Student: The target is a beta-galactosidase galactose-binding domain-containing protein from Lactobacillales.

Target sequence: MQPSFYRYEFNLDEVEDCFIDLSKFGKGVVFVNQTNIGRFWEVGPTLSLYIPSGFLNVGRNEIVIFETEGTYQPEINLVKAPVYKEMREG

Starting binder: NEEEEEEELTRLMFYIIAGMLVLYNSGEGEAVLKKIAAAVIKRLRKNYSREELREKFRKTVRILRAQGFDVSEEFIEWFERNFLNPQ

Co-folded model of the target and the binder:
């Protein structure tokens, strides 16, 4: 396990409430423009975090993920609905 | 240059300490917290002295408190004792 910080920069023409999709990450903490928005863990059941539009800027934005398991993704996805862990049926 | 490097360390320390603080305050187990923090600090110690990291830690605590984070004296003492105090 090699804890790592991943920084994602992007521009927005307008801001809306959204969710960051964390389904491809392991465990950690997310910051949107230096504001902590919560913890995540791959166990679920929730694999996303809500981002109120008030935490976003028109123009430049930064999201930092403190990934305590070191799982890397080249990009992040902001989506319009929460992401949940798919439950496997026995 | 030195100004860019100083800003990068400050920014990096912000996220390290804020992240550890969020995990600490949420009740993550001490053994897990120590393992995570030790790995991160060990990597930083390759390029920065203990004294530099301690200075940045204390500055970062002031920044976090000014931004509304709940940084207890217990957390500060725990972090310094385990990772930043001299041997």
């Amino acid at each position: 396990m090699q804890p790592s910080f991943y920084r994602y920069e992007f521009n927005l023409d307008e801001v809306e409430d959204c969710f960051i999709d964390l389904s491809k990450f392991g465990k950690g903490v997310v910051f949107v423009n230096q504001t902590n928005i919560g913890r995540f863990w791959e166990v679920g059941p929730t694999l996303s975090l809500y981002i109120p539009s008030g935490f976003l800027n028109v123009g430049r934005n930064e999201i930092v993920i403190f990934e305590t398991e070191g799982t890397y993704q080249p990009e992040i996805n902001l989506v319009k609905a929460p992401v949940y862990k798919e439950m496997r049926e026995g | 240059n030195e100004e860019e490097e100083e800003e990068e360390l400050t920014r990096l320390m912000f996220y390290i300490i804020a992240g550890m603080l969020v995990l600490y305050n949420s009740g993550e187990g001490e053994a897990v917290l120590k393992k995570i923090a030790a790995a991160v600090i060990k990597r930083l110690r390759k390029n920065y002295s203990r004294e530099e990291l301690r200075e940045k830690f204390r500055k970062t605590v002031r920044i976090l408190r000014a931004q509304g984070f709940d940084v207890s004296e217990e957390f500060i003492e725990w972090f310094e004792r385990n990772f930043l105090n001299p041997q």

Tutor: Every structure and binding effect here is computed, not measured.

Student: In the binder's first helix, Arg11 forms a salt bridge with target Glu62 near the like-charged Arg7, and Val22 rests against target Val29, Asn36 and Arg39. Is the R11I, V22T variant predicted to bind more strongly or more weakly?

Tutor: More weakly, and the model cannot place it reliably. Losing the salt bridge or putting a hydroxyl into a packed site could be responsible, but the two can't be separated.

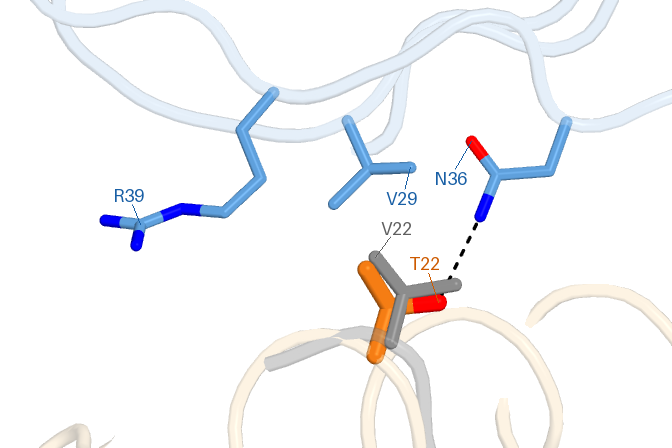
V22T beside target Val29, Asn36 and Arg39, with the old side chain gray, the new one orange and target residues blue. Dashes in these pictures mark polar contacts in a single prediction; some don't hold up in repeat predictions, and the text doesn't count them.

Student: Val40, in the binder's second helix, grazes target Pro3. Does V40L leave predicted binding better or worse?

Tutor: Neither; it looks about equal. Leucine finds no lasting partner, the binder repositions, and its Glu28 loses a salt bridge to target Lys27. The starting design remains the parent sequence.

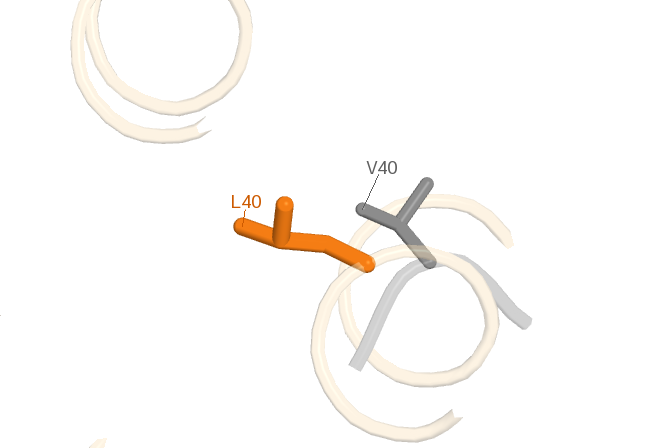
V40L, with the old binder laid onto the new pose and no target residue close enough to draw.

Student: Binder Tyr15 lies against target Phe5, Phe31, Gln34 and Val64 and hydrogen-bonds to Glu62. Does Y15N affect binding in the model?

Tutor: It seems to: binding weakens sharply, and no dependable arrangement emerges. Asparagine is probably too small and polar to cover that largely hydrophobic patch.

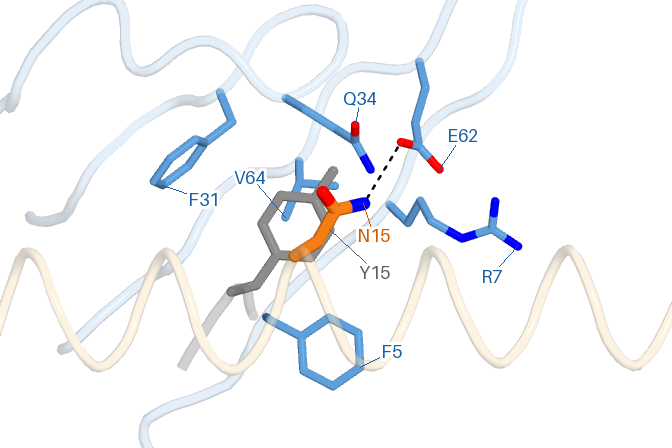
Y15N with target Phe5, Arg7, Phe31, Gln34, Glu62 and Val64.

Student: Phe69, in a binder loop, only brushes target Phe31, Gln34 and Asn36. If F69Y were the only difference, would predicted binding remain the same?

Tutor: No, it would increase. Tyrosine settles against target Asn36 and hydrogen-bonds to the backbone of Gln34 and Asn36. The added hydroxyl likely anchors a previously loose ring. F69Y joins the parent sequence.

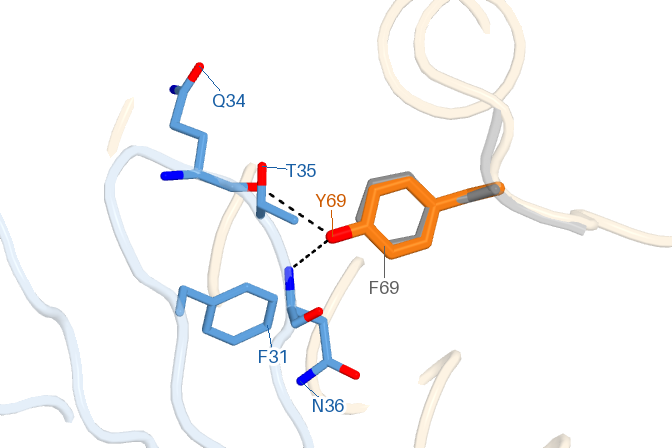
F69Y with target Phe31, Gln34, Thr35 and Asn36.

Student: The binder's loop residue Glu28 forms a salt bridge with target Lys27. Is predicted binding gained or reduced with E28D?

Tutor: Greatly reduced. Aspartate makes only glancing contact with target Lys27 and Arg39. The charge is the same, so the shorter side chain may fit the site less well.

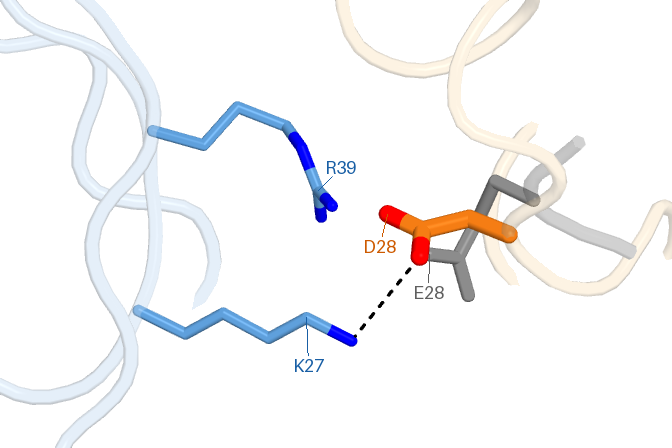
E28D with target Lys27 and Arg39.

Student: Binder Gly19 skims target Val29, Phe31 and Phe66, while binder Ile36 sits against target Pro3, Phe66 and Thr68. Evaluate the effect of G19A with I36L on predicted affinity.

Tutor: It increases greatly. Ala19 nestles among target Phe5, Phe31 and Phe66, and Leu36 keeps isoleucine's partners. Binder Leu23 also reaches target Phe66, and binder Gln67 hydrogen-bonds to target Gln34. Alanine plausibly fills a small gap and steadies the first helix, though neither change can take sole credit. Both enter the parent sequence.

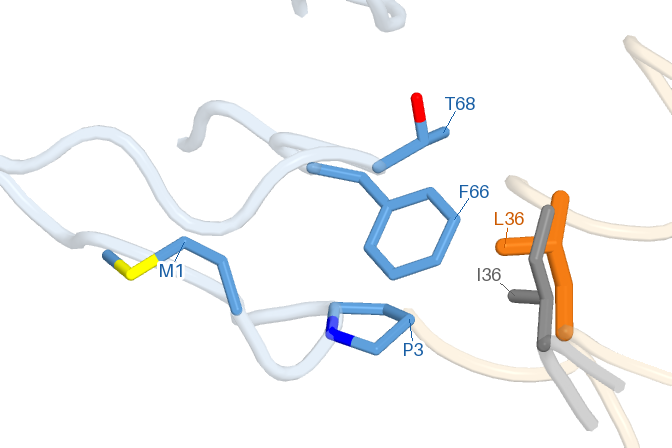
I36L with target Met1, Pro3, Phe66 and Thr68.

Student: Binder Tyr15 touches target Phe5, Phe31, Gln34, Val64 and Glu62, its hydrogen-bond partner. Is the Y15R variant a stronger or weaker binder in the prediction?

Tutor: Much weaker. Arginine forms a salt bridge with target Glu62 and still touches Phe5, Phe31 and Val64, but the binder moves. Despite some new contacts, its Phe14, Ala19 and Leu23 lose target Gln34, Phe5 and Phe66, respectively. A charge pair apparently cannot replace the ring's fit.

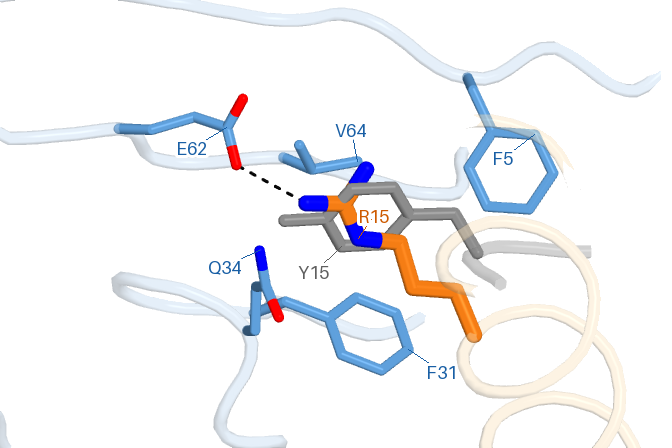
Y15R with target Phe5, Phe31, Gln34, Glu62 and Val64.

Student: Binder Glu28 pairs with target Lys27. Does E28R leave modelled binding better or worse than the parent sequence?

Tutor: Far worse. Arginine puts a positive charge beside target Lys27 and Arg39, likely turning attraction into repulsion. Binder Ala19, Met20 and Leu23 each lose a hydrophobic contact, although the second helix gains some.

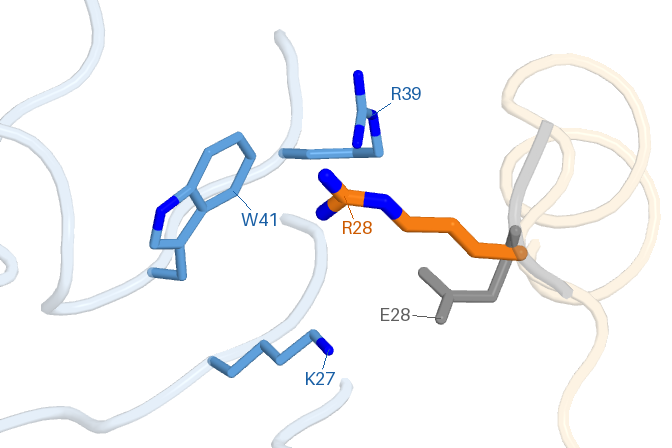
E28R with target Lys27, Arg39 and Trp41.

Student: Binder Ala18 rests on target Phe31, and Gln67, in the binder's third helix, hydrogen-bonds to target Gln34. Does A18I with Q67Y affect predicted binding?

Tutor: It seems to: binding weakens greatly, with no trustworthy placement. Isoleucine may crowd target Phe31, or tyrosine may forfeit the hydrogen bond; either or both could matter.

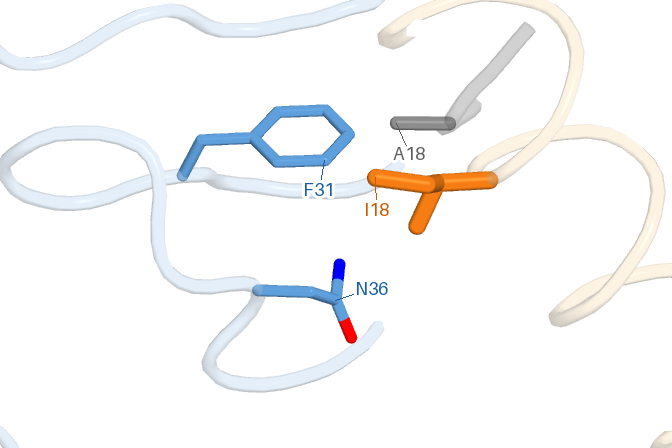
A18I with target Phe31 and Asn36.

Student: Binder Leu36 contacts target Pro3, Phe66 and Thr68. With L36M as the only difference, would computed binding stay the same?

Tutor: No, it would fall steeply. Methionine keeps target Phe66 and Thr68 but loses Pro3, while binder Leu12 and Ala39 pick up target Phe5 and Gln2, respectively. A branched side chain may fill this site better than a flexible, straight one.

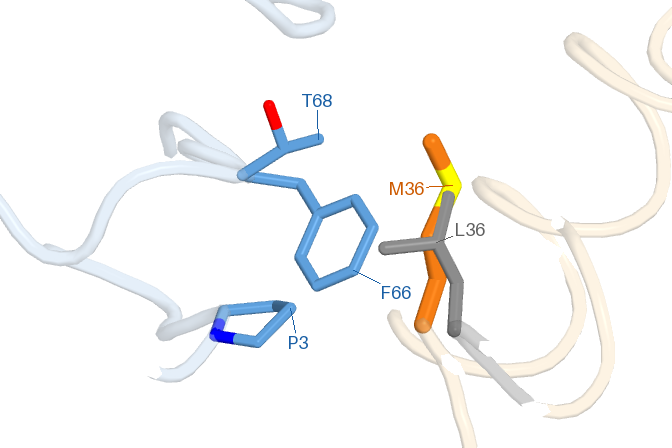
L36M with target Pro3, Phe66 and Thr68.

Student: Binder Val22 now leans on target Asn36. Is binding expected to be gained or reduced with V22P?

Tutor: Reduced by a lot, and the model finds no convincing complex. Proline lacks the backbone NH that a helix uses for hydrogen bonding, so it probably distorts the main binding helix.

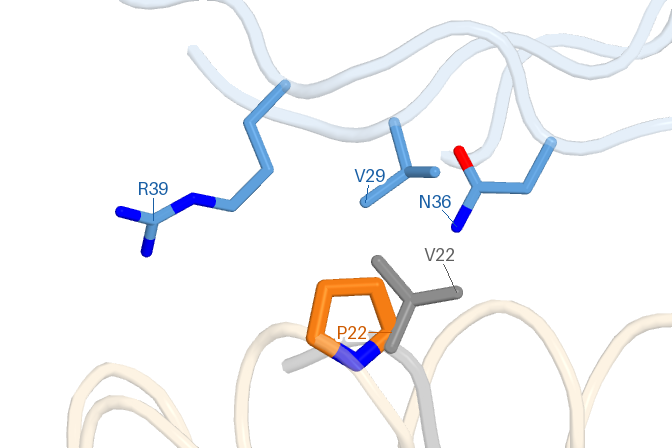
V22P with target Val29, Asn36 and Arg39.

Student: Binder Ala19 touches target Phe5, Phe31 and Phe66, and binder Leu23 touches target Val29 and Phe66. How does A19G with L23E affect predicted affinity?

Tutor: It decreases greatly. Glycine only grazes target Phe31 and Phe66. Glu23 keeps target Val29 and forms a salt bridge with Arg39 but loses Phe66, and binder Val40 loses a contact with target Phe5. The lost hydrophobic packing likely outweighs the new charge pair, though each change's share is unknown.

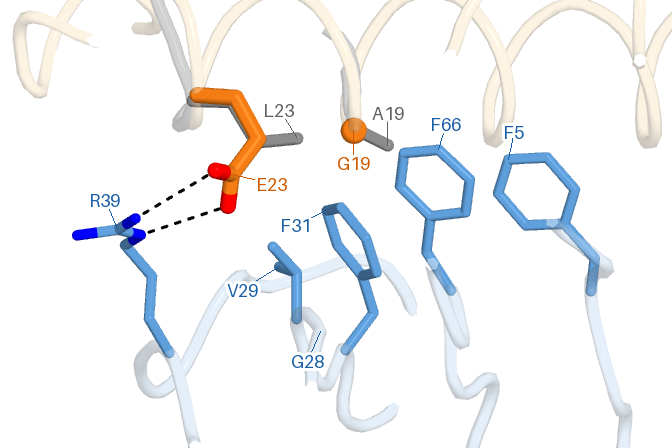
L23E and A19G with target Phe5, Val29, Phe31, Arg39 and Phe66.

Student: Binder Phe14 lies against target Gln34, and binder Leu23 against target Val29 and Phe66. Is the F14I, L23I variant predicted to be a stronger or weaker binder?

Tutor: Much weaker, and its position on the target is uncertain. Isoleucine branches close to the backbone, which could spoil the fit at either site, so hydrophobicity alone may not suffice.

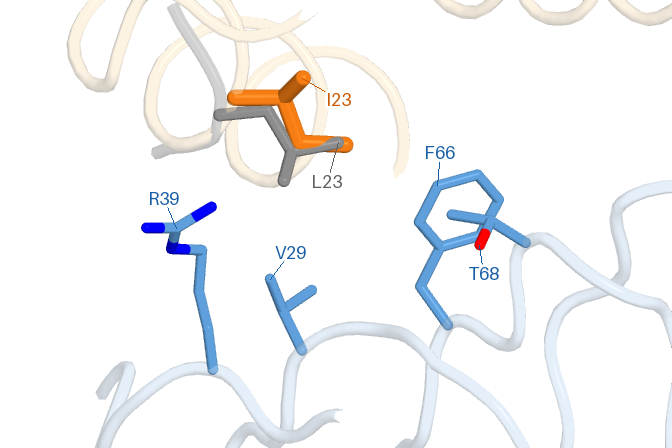
L23I with target Val29, Arg39, Phe66 and Thr68.

Student: Binder Glu28 bridges to target Lys27, and binder Ala39 touches target Pro3. Does E28D with A39S leave predicted binding better or worse?

Tutor: Far worse. Here aspartate forms salt bridges with target Lys27 and Arg39, but serine has no stable contact, and binder Met20, Leu36 and Val40 lose target Phe66, Thr68 and Phe5, respectively. E28D also fared badly alone in an earlier parent sequence, so serine need not be the cause. Perhaps the shorter acid reaches its partners only at the expense of packing.

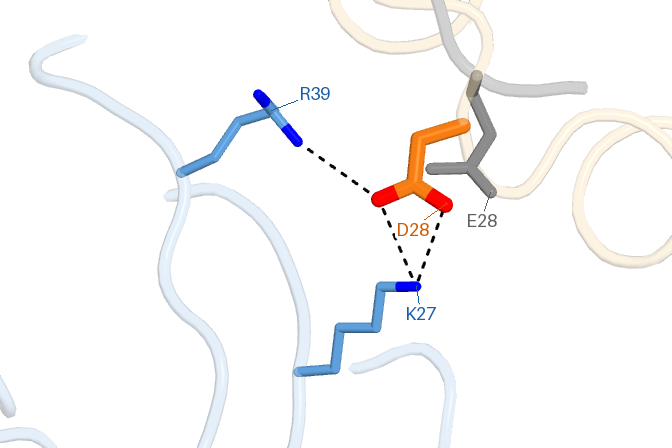
E28D with target Lys27 and Arg39.

Student: Binder Ile16 sits on target Phe5, and binder Glu28 pairs with target Lys27. Does I16V with E28Q affect modelled binding?

Tutor: It seems to: binding weakens substantially. Valine still touches target Phe5, as binder Leu12 now does, but neutral glutamine holds on to nothing. The missing salt bridge is a plausible cause, though the smaller valine may contribute.

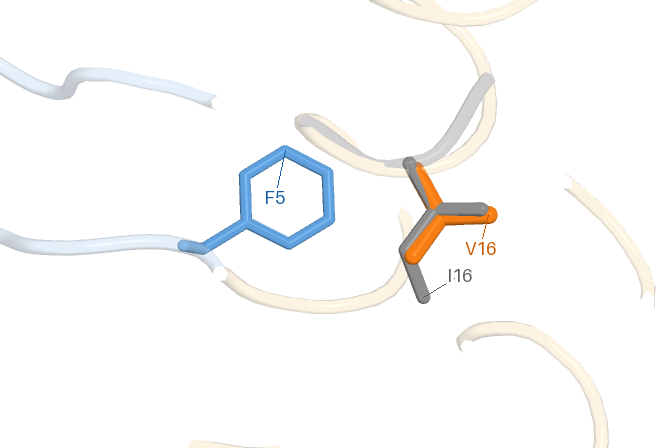
I16V with target Phe5.

Student: Binder Ala19 sits among target Phe5, Phe31 and Phe66. If only A19F were changed, would predicted binding remain the same?

Tutor: No, it would drop sharply, and no credible binding arrangement appears. A space that suits a methyl group probably has no room for a ring.

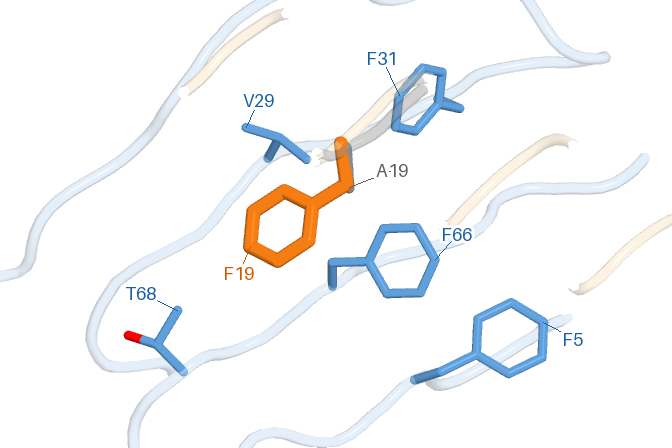
A19F with target Phe5, Val29, Phe31, Phe66 and Thr68.

Student: Binder Tyr15 covers target Phe5, Phe31, Gln34 and Val64 and hydrogen-bonds to Glu62. Is computed binding gained or reduced with Y15L?

Tutor: Heavily reduced. Leucine touches target Phe31, Gln34 and Phe66 but gives up Phe5, Val64 and Glu62, and neighbouring contacts rearrange. Together with the asparagine and arginine results, this suggests the site wants both a broad ring and a polar tip.

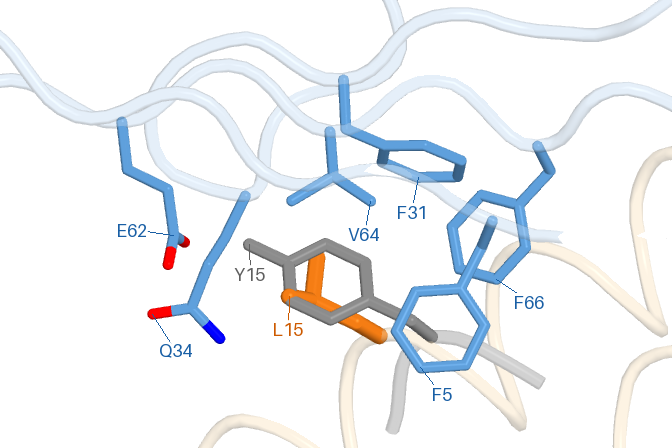
Y15L with target Phe5, Phe31, Gln34, Glu62, Val64 and Phe66.

Student: Binder Ile16 rests against target Phe5. Evaluate the effect of I16M on predicted affinity.

Tutor: It decreases greatly. Methionine still touches target Phe5, and binder Leu12 joins it there, so the contacts don't explain the loss.

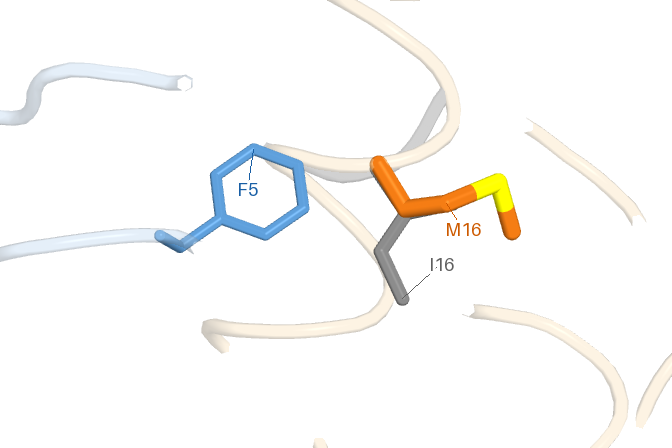
I16M with target Phe5.

Student: Val32, in the binder's second helix, has no consistent contact with the target. Is the V32E variant predicted to be a stronger or weaker binder?

Tutor: Stronger. Glutamate has no regular target partner either, so contacts give no explanation. It might favor the helix more than valine does, or offer distant attraction to the target's positive residues, but that is conjecture. V32E is carried forward.

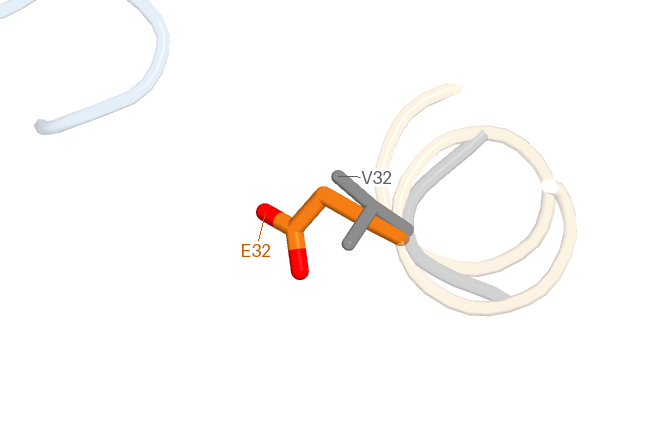
V32E, with no target residue close enough to draw.

Student: Which candidate is best overall?

Tutor: The one combining G19A, V32E, I36L and F69Y. It is predicted to bind far better than the starting design, with a confidently modelled interface.

Final binder: NEEEEEEELTRLMFYIIAAMLVLYNSGEGEAELKKLAAAVIKRLRKNYSREELREKFRKTVRILRAQGYDVSEEFIEWFERNFLNPQ

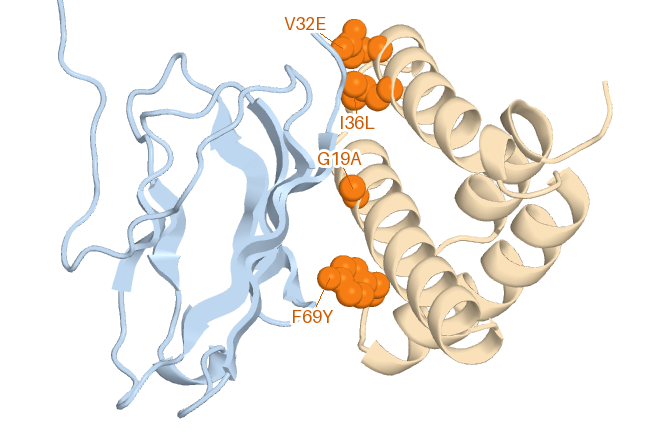
The whole final complex, with the target pale blue, the binder pale orange and side chains that differ from the start as orange spheres.

Student: What does this target want from a binder?

Tutor: The predictions favor an intact helix fitted closely to the target's Phe5, Phe31 and Phe66. On the binder, that means tyrosine at 15, whose hydroxyl reaches target Glu62, little alanine at 19, and isoleucine rather than methionine at 16. Phe14, Ala18, Met20, Val22 and Leu23 complete that face, although their individual importance is less certain. From the second helix, branched Leu36 meets target Pro3 and Thr68.

Around this core, they favor polar groups with suitable reach: binder Glu28 for target Lys27, and binder Tyr69 for the backbone of target Gln34 and Asn36. Glutamate is also preferred to valine at binder position 32, without direct contact.

They disfavor replacing binder Tyr15, bulk at 19, proline at 22, a shorter acid or positive charge at 28, and methionine at 36. Candidates that gain a salt bridge while losing hydrophobic packing are also predicted to bind worse.